Redesigning a nanobody against a GNAT family acetyltransferase

The target is a GNAT family acetyltransferase from Glaesserella parasuis: MADEQKPIFVYEDENGTVQGYAFCIYQIMQGIPALFDRKVLYIDDLCVDASQRGKKIGEKLYQYMVDFAKANACDSVTLHVWNDNQGAFRFYERLGLEPLKTLMEQKL

The starting binder is a nanobody of 119 residues: QLQLVESGGGLVQPGGSLRLSCEASGFTFGIKLMGWYRQAPGKQRELVAFIGRGGNTIYADSVKGRFTISRDNAKNTVYLQMNSLRPEDTAIYYCAAPVGEGDGFENYWGKGTPVTVSS

Folding the sequences together gives this model.
């Protein structure tokens, strides 16, 4: 039985070799009051074969995930990007994602 | 070095069942996705089923409802329960683990285990 709350997406080449995959999680982002709750497709991990850059595997996987989220009544697609990974940040920014919030940390 | 070792293949009659196993050994840190491809003689390799570390799965349309993939993370082992086998399921079944970390992305493959479905 498939876990419909944690969908997997796989991109394979014409020879049947995996070139990228994504793990997602459906989430409810709680509002106040709960009437304003949002259904979200959270991208937990997206891993692509960097040697295949001309194939735009990351973009294709992302667009498929967006279309999947729409078909499943999600209000948005979200993910986390580490501050020191500007390449990933620019990639997602080009695809239409915008910063939502910032997690602040003081190390002890 | 990551190694994948399949077992459980064999000869079976149509309508029969087999259970394949794939054990990962060596460097297994970071394996998030494991599963099975198959290749019949003269055909391209095709995806059969994959399972994530969290238990989520995907299947080829041709095997949905007949095959079930499962995973024992403590043993780094993936199982493929194949029911209602048909002659077109005859193939060499390969365990596969696509692993991506940093700049590297690699597909690791087992040696394959042959499955023959024949009267």
């Amino acid at each position: 039985m498939a876990d419909e709350q944690k969908p997997i997406f796989v991109y394979e080449d014409e020879n049947g070799t995996v070139q990228g995959y994504a793990f997602c999680i459906y989430q409810i982002m709680q509002g106040i009051p709960a009437l304003f709750d949002r259904k979200v497709l959270y991208i937990d991990d997206l891993c692509v074969d960097a040697s295949q850059r001309g194939k735009k595997i990351g973009e294709k996987l992302y667009q498929y995930m967006v279309d999947f989220a729409k078909a499943n009544a999600c209000d948005s697609v979200t993910l986390h990007v580490w501050n020191d990974n500007q390449g990933a940040f620019r990639f997602y920014e080009r695809l239409g994602l915008e910063p939502l919030k910032t997690l602040m940390e003081q190390k002890l | 070095q990551l190694q994948l070792v399949e077992s459980g293949g064999g000869l079976v009659q149509p309508g029969g069942s087999l259970r394949l196993s794939c054990e990962a050994s060596g460097f297994t840190f970071g394996i998030k996705l494991m599963g099975w491809y198959r290749q019949a003689p003269g055909k391209q390799r095709e995806l059969v089923a994959f399972i994530g570390r969290g238990g989520n799965t995907i299947y080829a349309d041709s095997v949905k409802g007949r095959f079930t993939i499962s995973r024992d993370n403590a043993k780094n082992t993936v199982y493929l329960q194949m029911n209602s086998l048909r002659p077109e399921d005859t193939a060499i079944y390969y365990c596969a683990a696509p692993v991506g970390e940093g700049d590297g992305f690699e597909n690791y493959w087992g040696k394959g285990t042959p499955v023959t479905v024949s009267s």

The site spans several target strands and neighboring loops, where Ile8, Val18, Tyr21, Phe23 and Cys47 offer a largely nonpolar surface beside acidic Asp45. The binder, numbered sequentially rather than by an antibody scheme, meets it with all three CDR loops and part of its framework. Every structure and outcome here is computed, not measured. Each round alters the best design so far, called the incumbent.

In round 1, Thr57→Pro, Pro98→Ile and Phe105→Tyr give much looser predicted binding. In the incumbent's CDR3, Pro98 rests on target Val18, and Phe105 lies against target residues 18–21 and 47–49. Tyrosine adds a hydroxyl that may be hard to bury there, but the variant has no reliable pose to confirm this.

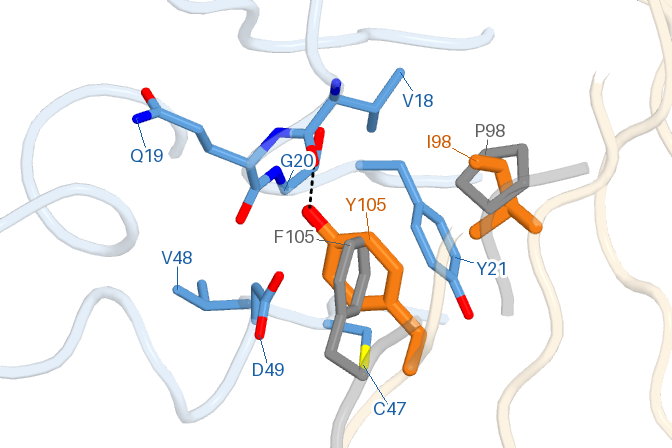
Phe105→Tyr and Pro98→Ile near target Val18, Tyr21 and Cys47, with old side chains gray, new ones orange and target residues blue. In every panel, a dashed line is a polar contact in that particular model; only those that persist from model to model count as bonds in the text.

If the binder acquires Lys32→Phe and Asn56→Pro in round 2, the complex is expected to be far less stable. Binder Lys32, in CDR1, forms a salt bridge with target Asp45, while Asn56, in CDR2, hydrogen-bonds to the backbone of target Lys6. No dependable pose emerges, plausibly because neither replacement can supply these polar interactions.

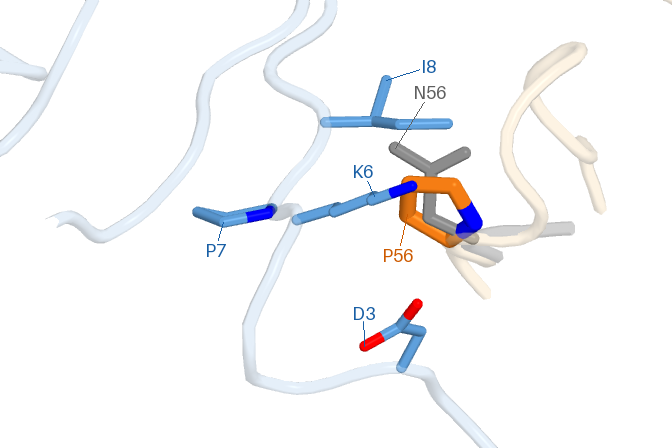
Asn56→Pro, overlaid on the earlier pose, near target Lys6 and Ile8.

When Leu33→Phe, Ile58→Leu and Phe105→Asn are modeled in round 3, the complex is strongly destabilized. Binder Leu33 normally sits against target Ile8, Tyr21 and Phe23. The variant cannot be placed reliably; crowding that patch, or exchanging the binder's ring at 105 for a small polar amide, could be responsible.

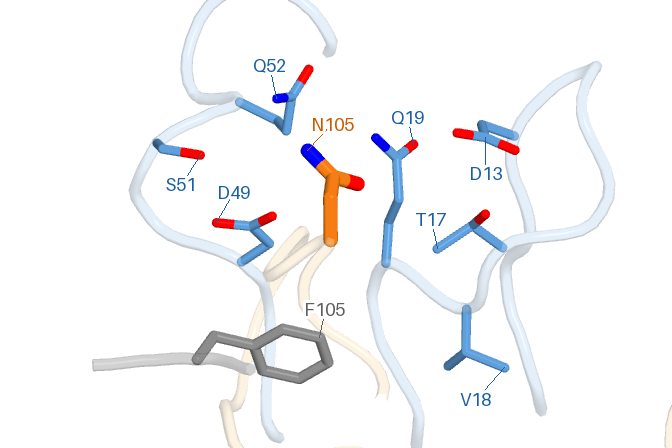
Phe105→Asn, overlaid on the earlier pose, near target Val18, Gln19 and Asp49.

With Lys32→Phe and Leu33→Tyr in place in round 4, the binder is predicted to fall far short of the incumbent. Both original side chains touch target Phe23. Two rings add bulk there and remove the charge facing target Asp45, which may explain why no convincing pose remains.

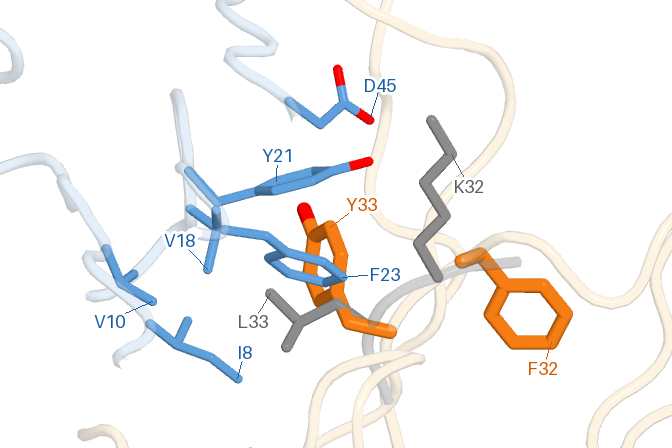
Leu33→Tyr and Lys32→Phe, overlaid on the earlier pose, near target Tyr21, Phe23 and Asp45.

If we introduce Lys32→Tyr and Gly52→Ile in round 5, we see much looser predicted binding, with no settled pose. Tyrosine cannot form the salt bridge to target Asp45. Binder Gly52 only grazes target Ile8 and Phe23, but there may be little room for a branched side chain.

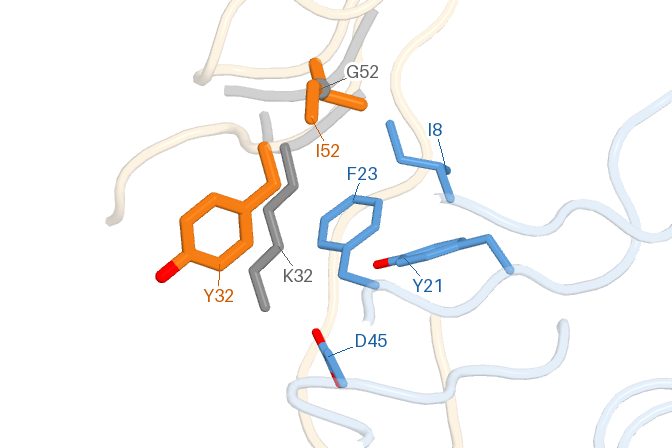
Lys32→Tyr and Gly52→Ile beside target Ile8, Phe23 and Asp45.

Given Phe50→His, Thr57→Ser and Phe105→Tyr in round 6, the complex is expected to be much less stable. Binder Phe50 and Thr57 make only glancing contacts beforehand, so suspicion falls again on tyrosine at the well-packed position 105. Without a trustworthy pose, that remains an inference.

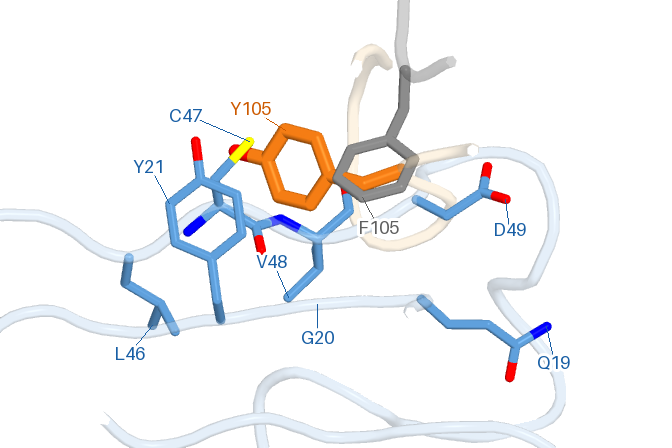
Phe105→Tyr, overlaid on the earlier pose, near target Gly20, Tyr21 and Cys47.

When Asn56→Gln and Phe105→Ile are modeled in round 7, the complex is stabilized. The longer Gln56 gives up the hydrogen bond to target Lys6 but still touches Lys6 and Ile8, and now reaches Phe23. Ile105 covers less of the target than the ring did, keeping Gln19, Gly20, Tyr21 and Cys47.

Elsewhere, binder Phe50 settles onto target Val10 and Val18, and binder Asp103 forms a backbone hydrogen bond with target Ala50, although binder Leu33 and Tyr37 lose some packing. The gain may therefore reflect a reseating of the interface. Both replacements are carried forward.

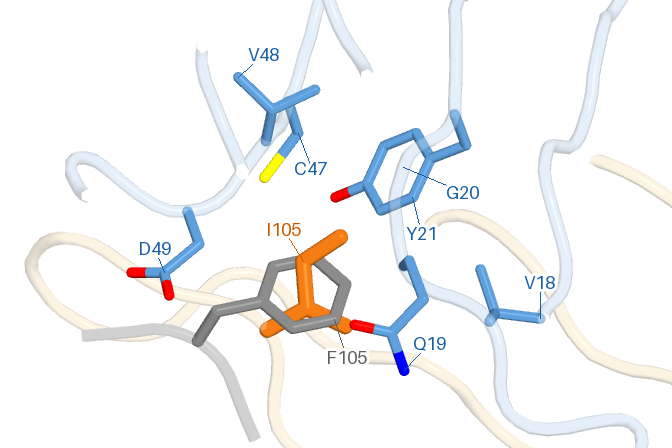
Phe105→Ile against target Gln19, Gly20, Tyr21 and Cys47.

With Pro98→Ile and Gly100→Arg in round 8, the binder is predicted to outbind the incumbent. Ile98 keeps the contact with target Val18. Where glycine scarcely reached the target, the long, positive Arg100 lies against Cys47 and forms a salt bridge with Asp45. Binder Ile105 also gains a backbone hydrogen bond to target Asp49. Arginine seems the likelier contributor, though it is not tested alone. Both replacements are kept.

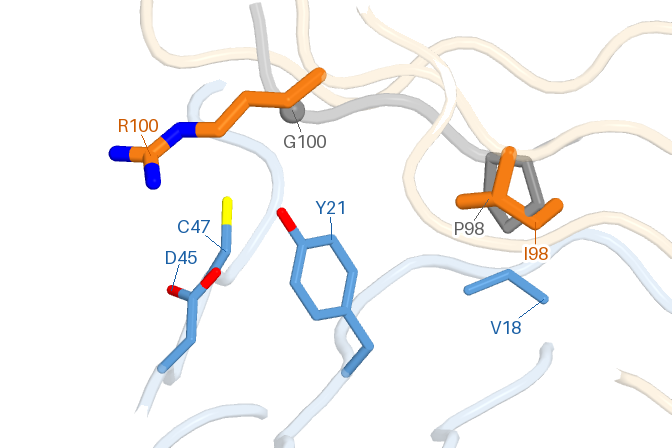
Gly100→Arg and Pro98→Ile beside target Val18, Asp45 and Cys47.

Introducing Leu33→Ile, Gly52→Asn and Ile105→Pro in round 9 loosens predicted binding greatly. All three new residues touch the target, but proline has no amide hydrogen, and the backbone bond to target Asp49 disappears. The salt bridge from binder Lys32 and the backbone bond from binder Asp103 go too, apparently outweighing the contacts gained.

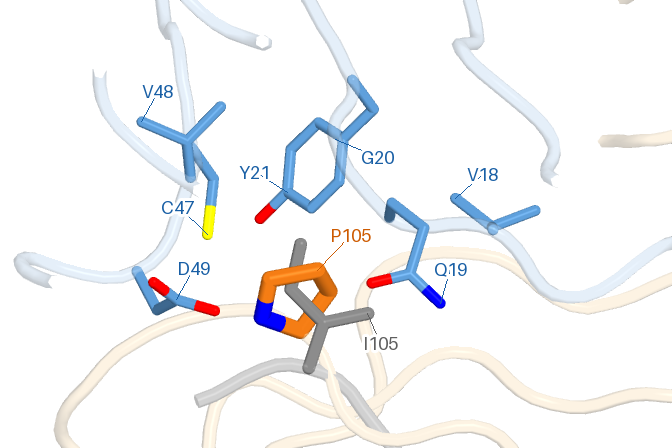
Ile105→Pro beside target Tyr21, Cys47 and Asp49.

Assuming the binder acquires Leu33→Lys, Ile98→Ser and Arg100→Ser in round 10, the modeled complex is far less stable, and its pose is uncertain. Lysine brings a charge toward nonpolar target Ile8 and Phe23, while the serines probably forfeit packing at target Val18 and charge pairing at Asp45.

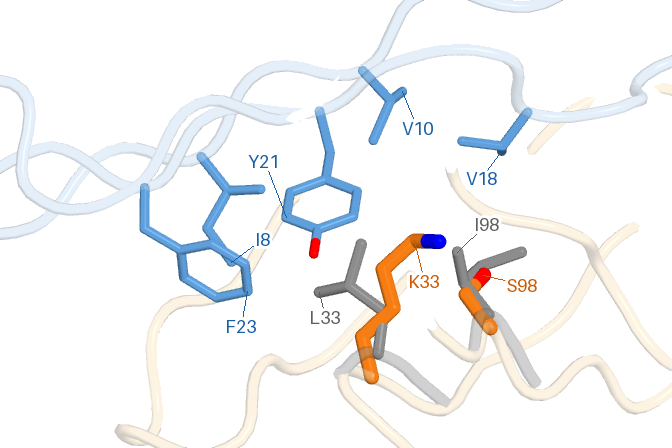
Leu33→Lys and Ile98→Ser, overlaid on the earlier pose, near target Ile8, Val18 and Phe23.

Modeling Gln56→Met and Asp103→Gly in round 11 destabilizes the complex. Methionine touches the same target residues as glutamine. Gly103 retains the backbone bond to target Ala50 but no longer packs against it, and binder Lys32 loses contact with target Phe23. Glycine may also make CDR3 too flexible.

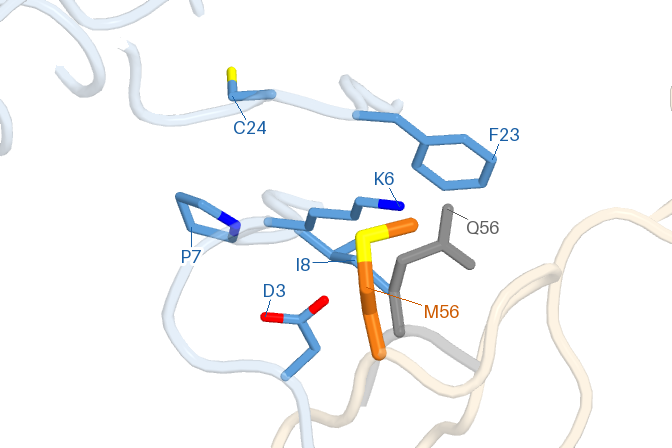
Gln56→Met beside target Lys6, Ile8 and Phe23.

Carrying Gly52→Phe and Ile105→Leu in round 12, the binder is predicted to underperform the incumbent by a wide margin. No credible pose is found. A ring at 52 could collide with target Ile8 and Phe23, while leucine alters the shape presented to target Tyr21 and Cys47.

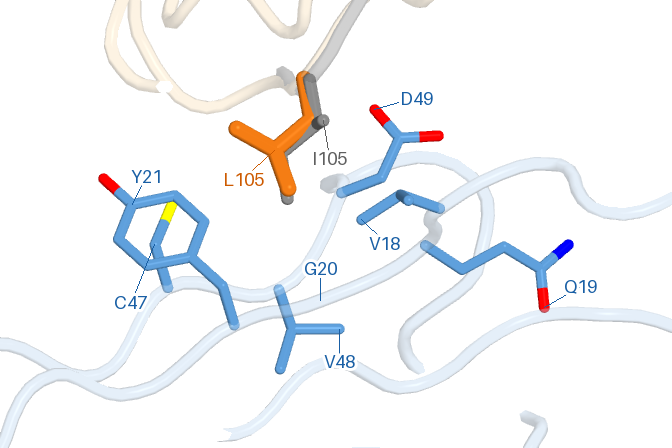
Ile105→Leu near target Gly20, Tyr21 and Cys47.

If we introduce Gly55→Asp and Thr57→Ser in round 13, predicted binding holds about steady. Position 55 loses a marginal contact with target Asp3, and Ser57, like threonine, only brushes target Ala2 and Ile8. Little seems to be at stake in either change, and the incumbent stays.

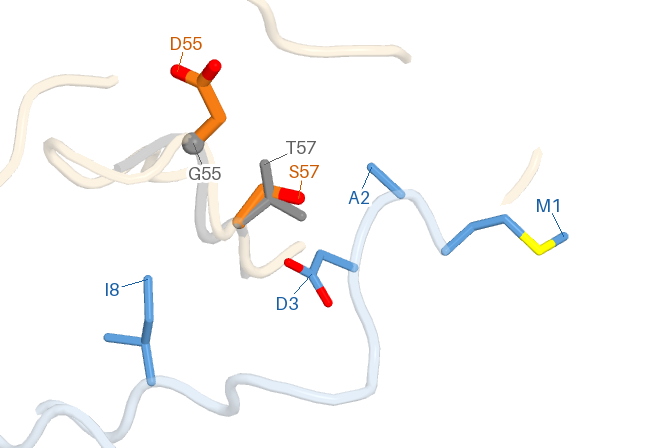
Thr57→Ser and Gly55→Asp near target Ala2, Asp3 and Ile8.

Should the binder acquire Lys32→His and Asp103→Asn in round 14, the complex is expected to be far less stable. Histidine, shorter and mostly uncharged, keeps target Tyr21 but loses Phe23 and the salt bridge to Asp45. Asn103 loses packing against target Ala50 yet preserves the backbone bond, so the missing lysine is the stronger suspect.

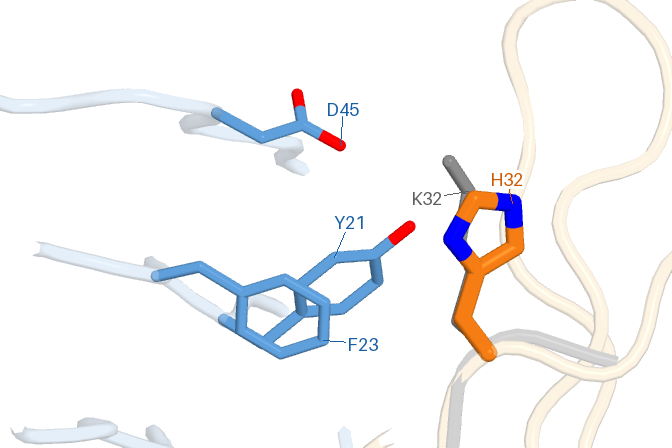
Lys32→His beside target Tyr21, Phe23 and Asp45.

When Leu33→Phe, Tyr59→Trp and Ile105→Leu are modeled in round 15, the complex is destabilized. Phe33 adds target Val10 and Tyr21 to its contacts, Trp59 loses a faint touch on target Met1, and Leu105 trades target Val48 for Gln19 while keeping its backbone bond. These contacts do not explain the decline.

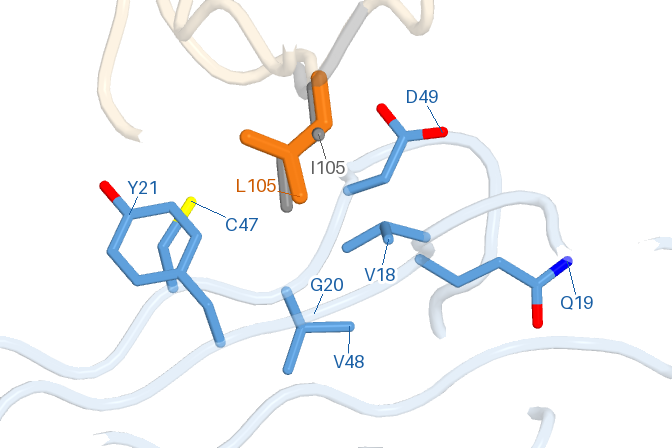
Ile105→Leu beside target Gln19, Val48 and Asp49.

With Leu33→Phe and Gln56→Leu in round 16, predicted binding falls far below the incumbent's. Phe33 again spreads across the nonpolar patch, while binder residues 32 and 56 both lose target Phe23. Binder Arg53 takes up that contact and pairs with target Asp44. The larger ring may displace its neighbors, but the contacts leave the size of the loss unexplained.

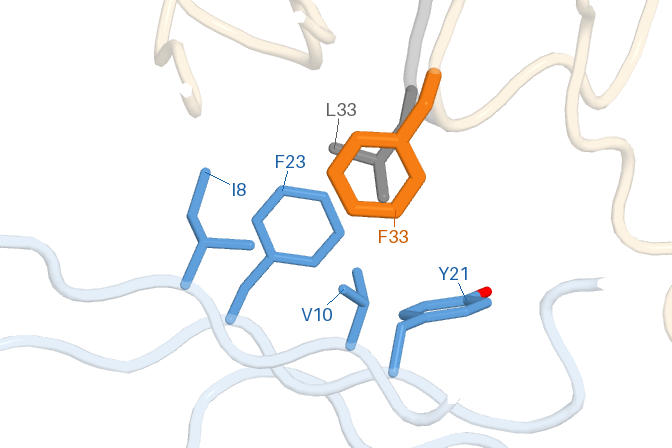
Leu33→Phe among target Ile8, Val10, Tyr21 and Phe23.

If we introduce Met34→Arg, Gly54→Glu and Ile58→Leu in round 17, we see tighter predicted binding. Glu54 forms a salt bridge with target Lys6 where glycine made no lasting contact. Leu58 keeps target Ile8 and adds Val10, which binder Phe50 also regains. Position 34 has no steady contact before or after. The new charge pair and packing are both plausible causes, and all three replacements are kept.

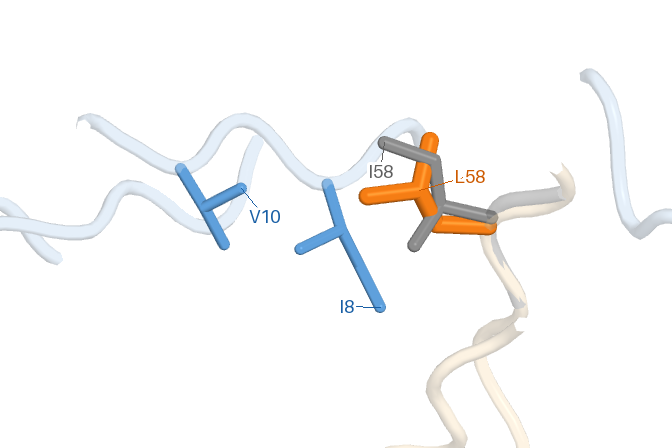
Ile58→Leu against target Ile8 and Val10.

The best design overall carries Met34→Arg, Gly54→Glu, Asn56→Gln, Ile58→Leu, Pro98→Ile, Gly100→Arg and Phe105→Ile. It is predicted to bind far better than the start, with moderate confidence in its interface. Its sequence is: QLQLVESGGGLVQPGGSLRLSCEASGFTFGIKLRGWYRQAPGKQRELVAFIGREGQTLYADSVKGRFTISRDNAKNTVYLQMNSLRPEDTAIYYCAAIVREGDGIENYWGKGTPVTVSS

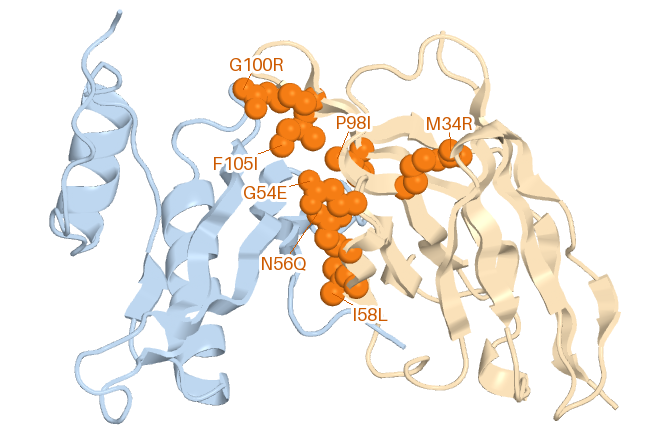
The whole final complex, with the target pale blue, the binder pale orange and side chains that differ from the start as orange spheres.

Against this target, the predictions favor medium-sized aliphatic side chains over the nonpolar surface: Leu33 on target Ile8 and Phe23, Leu58 on target Ile8 and Val10, Ile98 on target Val18, and Ile105 on target Tyr21 and Cys47. Binder Phe50 and Gln56 extend this packing.

Around it, they favor complementary charges, with Lys32 facing target Asp45 and Glu54 facing target Lys6. Binder Arg100 rests on target Cys47, although its earlier salt bridge is not evident in the final model. Hydrogen bonds join binder Tyr37 to target Glu12, and binder Asp103, Ile105 and Asn107 to target Ala50, Asp49 and Val18, respectively.

The predictions disfavor designs that give up Lys32, replace Leu33, enlarge Gly52, or put tyrosine, asparagine, proline or even leucine at binder position 105. Because every round combines replacements, these are patterns rather than isolated effects. Together they suggest that extra contacts count for less than a fit that preserves the salt bridge to target Asp45 and the backbone hydrogen bonds of CDR3.